# Mutating a nanobody against a HigB family toxin

The target is a HigB family toxin from a type II toxin-antitoxin system.

Target sequence: MHVISEKMLREFWVVHPDSEAPLRAWSRVVNQAKWKTFADVREAIPHADLVGDLTVFNIGENRYRLIVAVHTNRGKVFVRHVLTHPEYDRGQWKEKPSPPRHQSKTKAPQRKDKPE

Starting nanobody, numbered sequentially along the chain: EVQLVESGGGLVQAGDSLRLSCTASGRTSFPLQTAWFRQAPGKEREFVSVIDWINYQKDYADSVRGRFSISADSAKNTVYLQMNSLKPEDTAVYYCAVNLHLSYRYDREEDGYDHWGQGTQVTVSS

Computed backbone of the complex, before any changes:
Amino acid sequence: MHVISEKMLREFWVVHPDSEAPLRAWSRVVNQAKWKTFADVREAIPHADLVGDLTVFNIGENRYRLIVAVHTNRGKVFVRHVLTHPEYDRGQWKEKPSPPRHQSKTKAPQRKDKPE
Amino acid sequence: EVQLVESGGGLVQAGDSLRLSCTASGRTSFPLQTAWFRQAPGKEREFVSVIDWINYQKDYADSVRGRFSISADSAKNTVYLQMNSLKPEDTAVYYCAVNLHLSYRYDREEDGYDHWGQGTQVTVSS
């Protein structure tokens, strides 16, 4: 599986140095894994927890939580959050992401005065 | 290329405590697990304790549960085994080992570990 992004992990352990070894070990397991189902995730990392569409891992004893979206059909694991235990307990990571901002990519409605 | 060095062994009396250290040297891949095994004279090497580097989950052989405690200090690349309330039955050479494979499948067995230290002697007299 390809981890997107390992930069988020690095940014976290720069602030929380005791998370570096755990996060590197996690990343190594994931980078070599070929997961097809959540059962495969649990076989590789037995303490993985599925919460809705997200997978939660314990990092370091009870200090940190790593929250990812596993996309088995694309072979990718998207890092959504790396949180301290208090941040995780607040539950804000369960909230729907902010709606996409209004963007000009959307085409204008079809014109009424099409040529015949 | 991983080198493991155990230290902290010695001769103590029953009821005493010892702390063993296992220090990994070099810039190696981070292991999945580090474990302690021990081998008493005339016996097979047996599992003692293991710590998981992802979530620091710990496990112990039944014979040491409640008396031994495993811990890790990632800044020093070191794993400790705190051995309290030592008994003559704990007399053994203690080995640390690292699991560099990506599986927990054999984590209580010698075959689950790729690299071993040379061992440190612990002797507990009556």
């Amino acid at each position: 599986m390809h981890v997107i992004s390992e930069k988020m992990l690095r940014e976290f352990w720069v602030v929380h140095p005791d998370s570096e070894a755990p996060l590197r070990a996690w990343s190594r397991v994931v980078n070599q894994a070929k997961w097809k189902t959540f059962a495969d995730v649990r076989e590789a990392i037995p303490h993985a927890d599925l919460v809705g569409d997200l997978t939660v891992f314990n990092i370091g004893e009870n200090r940190y939580r790593l929250i990812v979206a596993v996309h088995t059909n694309r072979g990718k694991v998207f890092v959504r959050h790396v949180l301290t235990h208090p941040e995780y307990d607040r539950g804000q990571w369960k909230e729907k992401p902010s709606p996409p901002r209004h963007q000009s990519k959307t085409k204008a409605p079809q014109r009424k005065d099409k040529p015949e | 290329e991983v080198q493991l060095v155990e230290s902290g062994g010695g001769l103590v009396q029953a009821g005493d405590s010892l702390r063993l250290s296992c220090t990994a040297s070099g810039r190696t891949s981070f292991p999945l697990q580090t474990a302690w095994f021990r081998q008493a004279p005339g016996k097979e090497r047996e599992f003692v304790s293991v710590i998981d580097w992802i979530n620091y989950q710990k496990d112990y052989a039944d014979s040491v549960r409640g008396r031994f405690s495993i811990s890790a200090d990632s800044a020093k690349n070191t794993v400790y085994l705190q051995m309290n309330s030592l008994k003559p039955e704990d007399t053994a050479v203690y080995y640390c080992a690292v699991n560099l494979h990506l599986s927990y499948r054999y984590d209580r067995e010698e075959d689950g570990y790729d690299h071993w230290g040379q061992g440190t002697q612990v002797t507990v007299s009556s």

Every structure and outcome here is computed, with designs scored at the predicted interface rather than measured.

Round 1. The nanobody takes F to G at position 30, Q to L at 57 and Y to S at 104, and ranks higher. In CDR1, G30 keeps a backbone hydrogen bond to target R28 but gives up packing against A21 and R24. In CDR2, L57 rests against target P46 and H47, where glutamine only grazed H47. In CDR3, S104 lets go of target A44 and P46. No single mutation can take the credit, and all three enter the new parent.

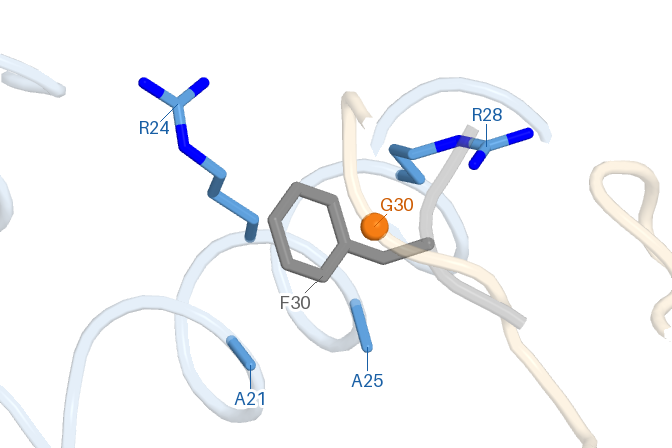
F to G at position 30 near target A21, R24 and R28, with the old side chain gray, the new one orange and target residues blue. Each close-up shows one of several predicted models, with close polar atoms joined by dashes; a bond that most other predictions lack is treated as absent in the text.

Round 2. Combining N to R at position 55, Y to G at 56 and R to L at 105 ranks far lower. The parent's N55 hydrogen-bonds to the backbone of target P46, Y56 lies against P22, G60 and E61, and R105 touches P46. The variant cannot be placed reliably, and the blame cannot be divided.

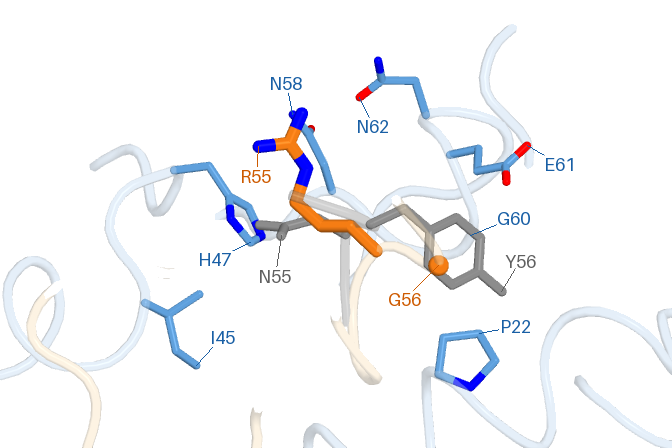
N to R at position 55 and Y to G at 56, with target P22, H47, N58, G60 and E61.

Round 3. I to Y at position 54 is far inferior by the score. This CDR2 isoleucine nestles among target A25, W26, V29 and I45, and its backbone hydrogen-bonds to that of G60. Tyrosine yields no dependable complex, probably because its long, polar-tipped ring does not fit this hydrophobic site.

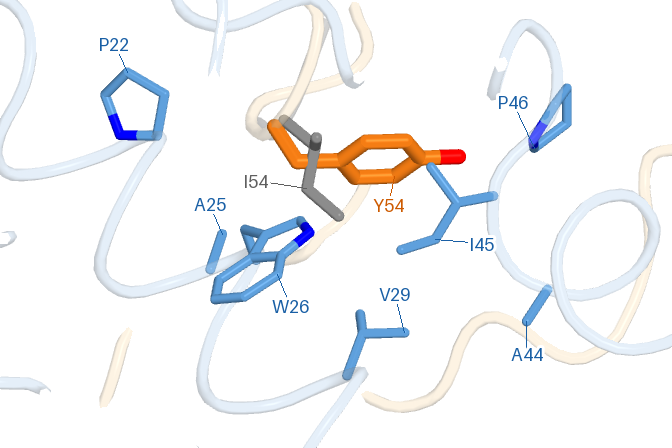
I to Y at position 54, with target A25, W26, V29 and I45.

Round 4. With W to V at position 53, in CDR2, the design ranks lower. Tryptophan leans on target A21, while valine only skims P22 and A25, and neighboring I54 loses target V29. The large ring may both cover the helix and brace its own loop.

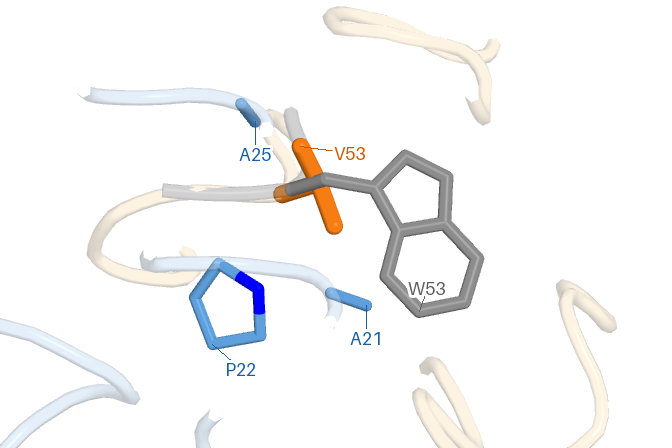
W to V at position 53, with target A21, P22 and A25.

Round 5. S to D at position 29, in CDR1, leaves the ranking about level. Aspartate sits against target R28, which serine scarcely reached, but no salt bridge appears despite the opposite charges. The parent keeps serine.

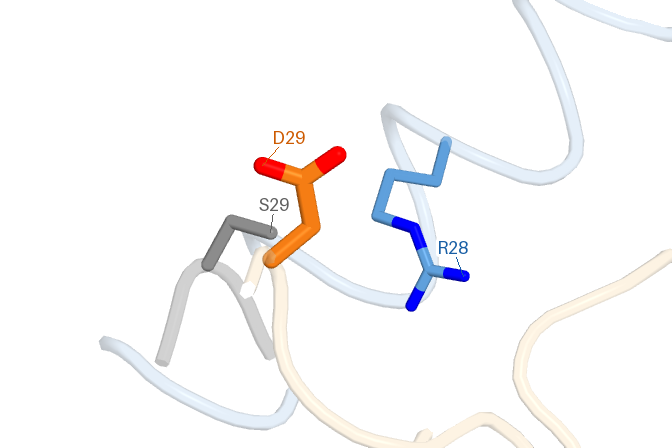
S to D at position 29, beside target R28.

Round 6. I to V at position 54, N to G at 55 and R to H at 105 together rank far below the parent. No reliable complex emerges. Trimming adjacent CDR2 side chains could weaken both the hydrophobic fit at target W26 and the hydrogen bond to P46, though position 105 may contribute too.

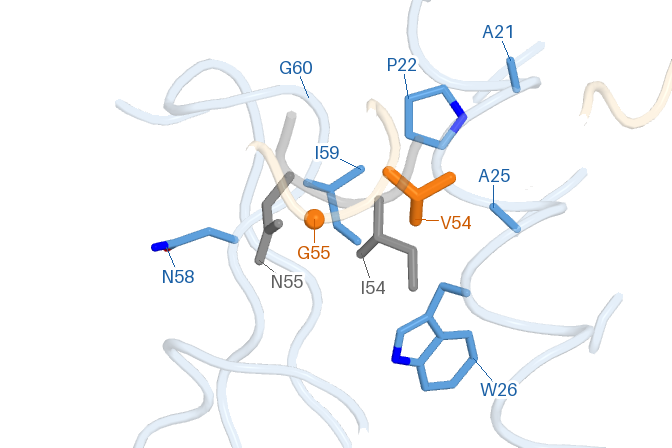
I to V at position 54 and N to G at 55, laid onto the parent's pose near target A25, W26, N58 and G60.

Round 7. The set of L to W at position 32, Y to M at 56 and R to V at 105 is much inferior by the score. The model cannot settle on a placement. L32, in CDR1, sits against target A25 and V29, where tryptophan may be too bulky, but either accompanying mutation could also be responsible.

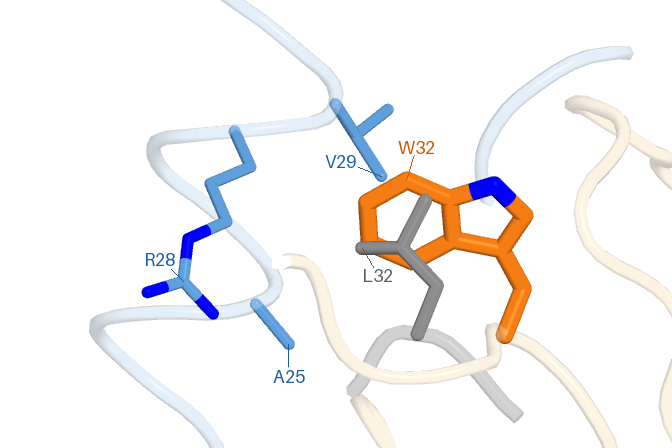
L to W at position 32, with target A25, R28 and V29.

Round 8. Y to S at position 56, on its own, ranks far lower. The tyrosine spans target P22, G60 and E61, and with serine the pose becomes uncertain. A broad ring seems necessary here, which would also fit rounds 2 and 7.

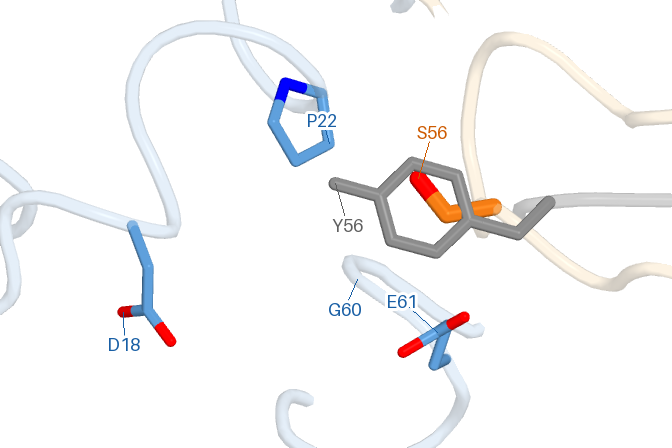
Y to S at position 56, with target P22, G60 and E61.

Round 9. G to F at position 30 restores the starting residue and ranks higher. The ring lies along target E20, A21 and R24, and the backbone bond to R28 persists, although the nanobody's R105 loses target P46. Covering this helix face appears useful, so round 1 probably owed its gain to position 57, 104 or both. F30 joins the parent.

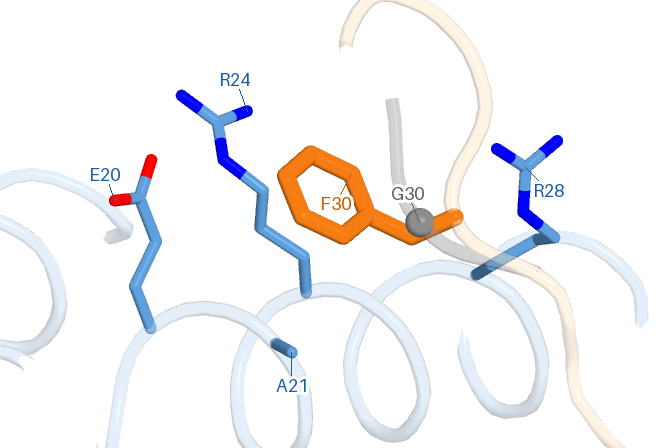
G to F at position 30, with target E20, A21, R24 and R28.

Round 10. Mutating L to I at position 32, I to T at 54 and L to G at 100 sends the design far down the ranking. Its placement is unreliable. Threonine brings a hydroxyl to a hydrophobic site, and glycine may loosen CDR3 near target R28 and Q32, but this round cannot separate the effects.

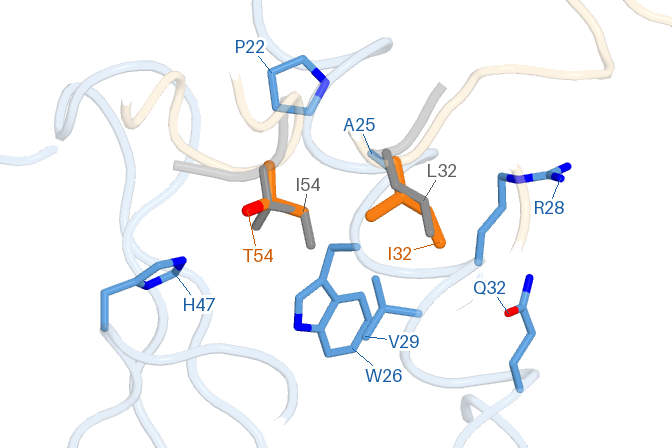
I to T at position 54 and L to I at 32, with target A25, W26, R28 and V29.

Round 11. For K to L at position 58, in CDR2, the score is far inferior. No trustworthy complex forms, yet the parent's lysine hardly meets target E61, so the contacts do not explain the drop. The pair forms a salt bridge in the starting design, hinting that the positive charge matters.

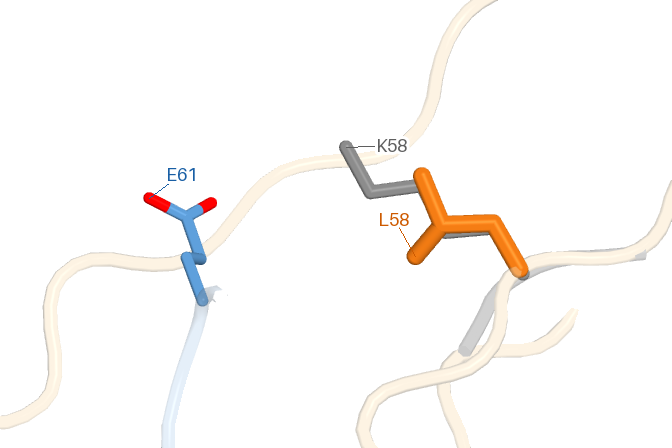
K to L at position 58, laid onto the parent's pose beside target E61.

Round 12. L to F at position 57 ranks lower. Leucine fits against target P46 and H47, whereas phenylalanine loses P46 and only brushes H47. A flat, rigid ring apparently follows this loop less well.

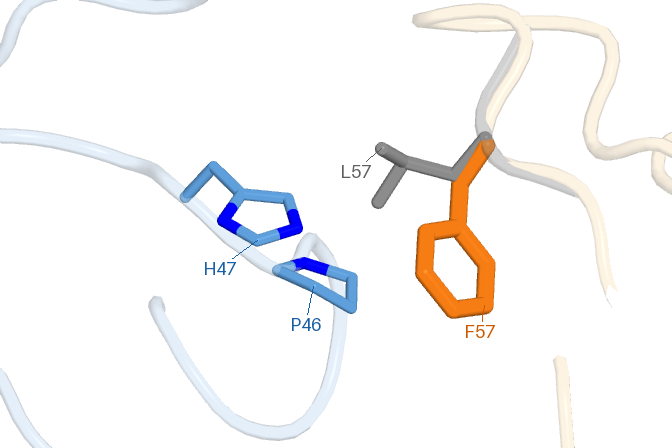
L to F at position 57, with target P46 and H47.

Round 13. L to I at position 32, now alone, is far superior by the score. Isoleucine keeps target R28 and V29 and releases A25, while the nanobody's L100 settles against R28 and R105 regains P46. Branching closer to the backbone may help CDR3 seat itself. The mutation is carried forward, and round 10's drop likely involved its companions.

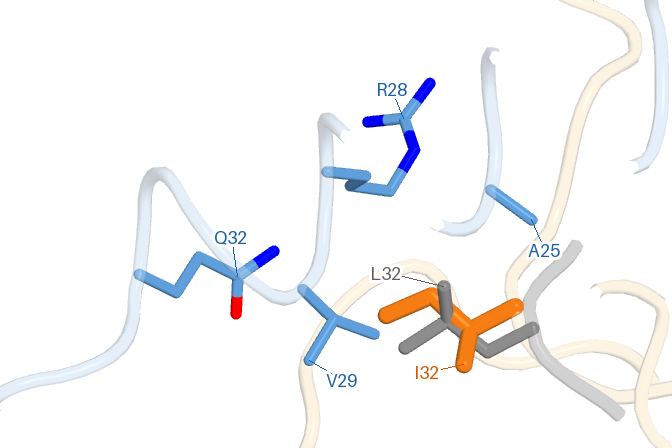
L to I at position 32, with target A25, R28, V29 and Q32.

Round 14. I to V at position 54 ranks below the parent. Valine retains target A25, W26 and the backbone bond to G60 but misses V29 and I45. The nanobody's N55 also loses its hydrogen bond to P46, and a regained salt bridge from K58 to target E61 does not compensate. Even one carbon less seems to underfill the site.

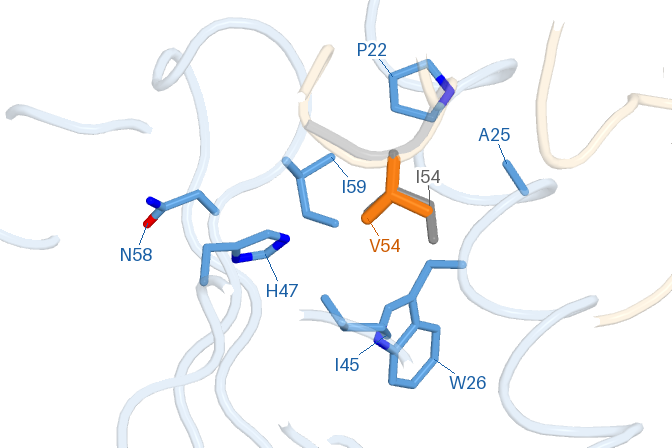
I to V at position 54, with target A25, W26 and I45.

Round 15. F to W at position 30 ranks about the same. Tryptophan covers target E20, A21 and R24 just as phenylalanine does, and keeps the backbone bond to R28. The larger ring finds nothing new, so F30 stays.

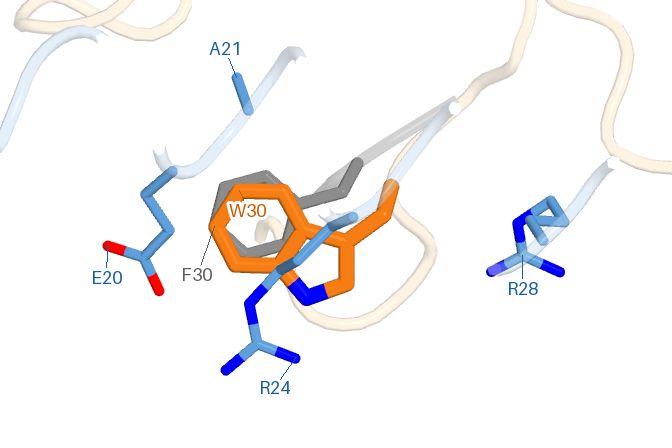
F to W at position 30, with target E20, A21, R24 and R28.

The best design is the one from round 13, which carries I32, L57 and S104 and ranks far above the start, with a confidently predicted interface.

Final sequence: EVQLVESGGGLVQAGDSLRLSCTASGRTSFPIQTAWFRQAPGKEREFVSVIDWINYLKDYADSVRGRFSISADSAKNTVYLQMNSLKPEDTAVYYCAVNLHLSSRYDREEDGYDHWGQGTQVTVSS

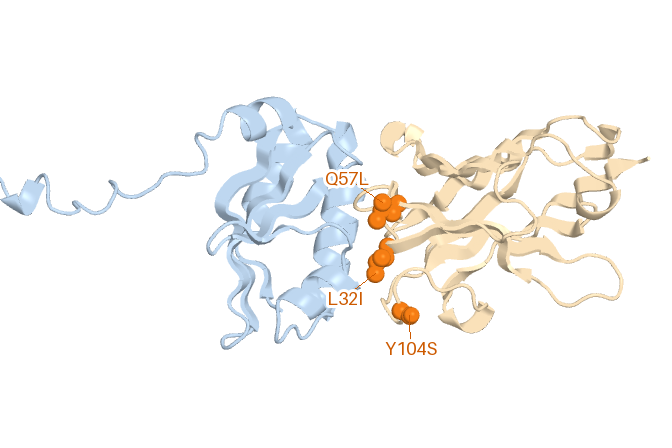
The whole final complex, with the target pale blue, the nanobody pale orange and side chains that differ from the start as orange spheres.

Against this target, the predictions favor a closely fitted, largely hydrophobic surface centered on CDR2. They prefer isoleucine at nanobody position 54, among target A25, W26, V29 and I45, flanked by large aromatics at 53 and 56. Leucine at 57 suits target P46 and H47, and lysine at 58 is worth keeping near target E61. N55 supplies a hydrogen bond to the target backbone, though it is never mutated alone.

In CDR1, they favor phenylalanine or tryptophan at 30, over target E20, A21 and R24, and isoleucine at 32, against R28 and V29. CDR3 adds support through L100 and L102 near target Q32, and R105 at target P46. The changes to avoid are enlarging or shortening I54, replacing the rings at 53 or 56 with small side chains, stripping position 30 to glycine, putting phenylalanine at 57 and swapping K58 for leucine.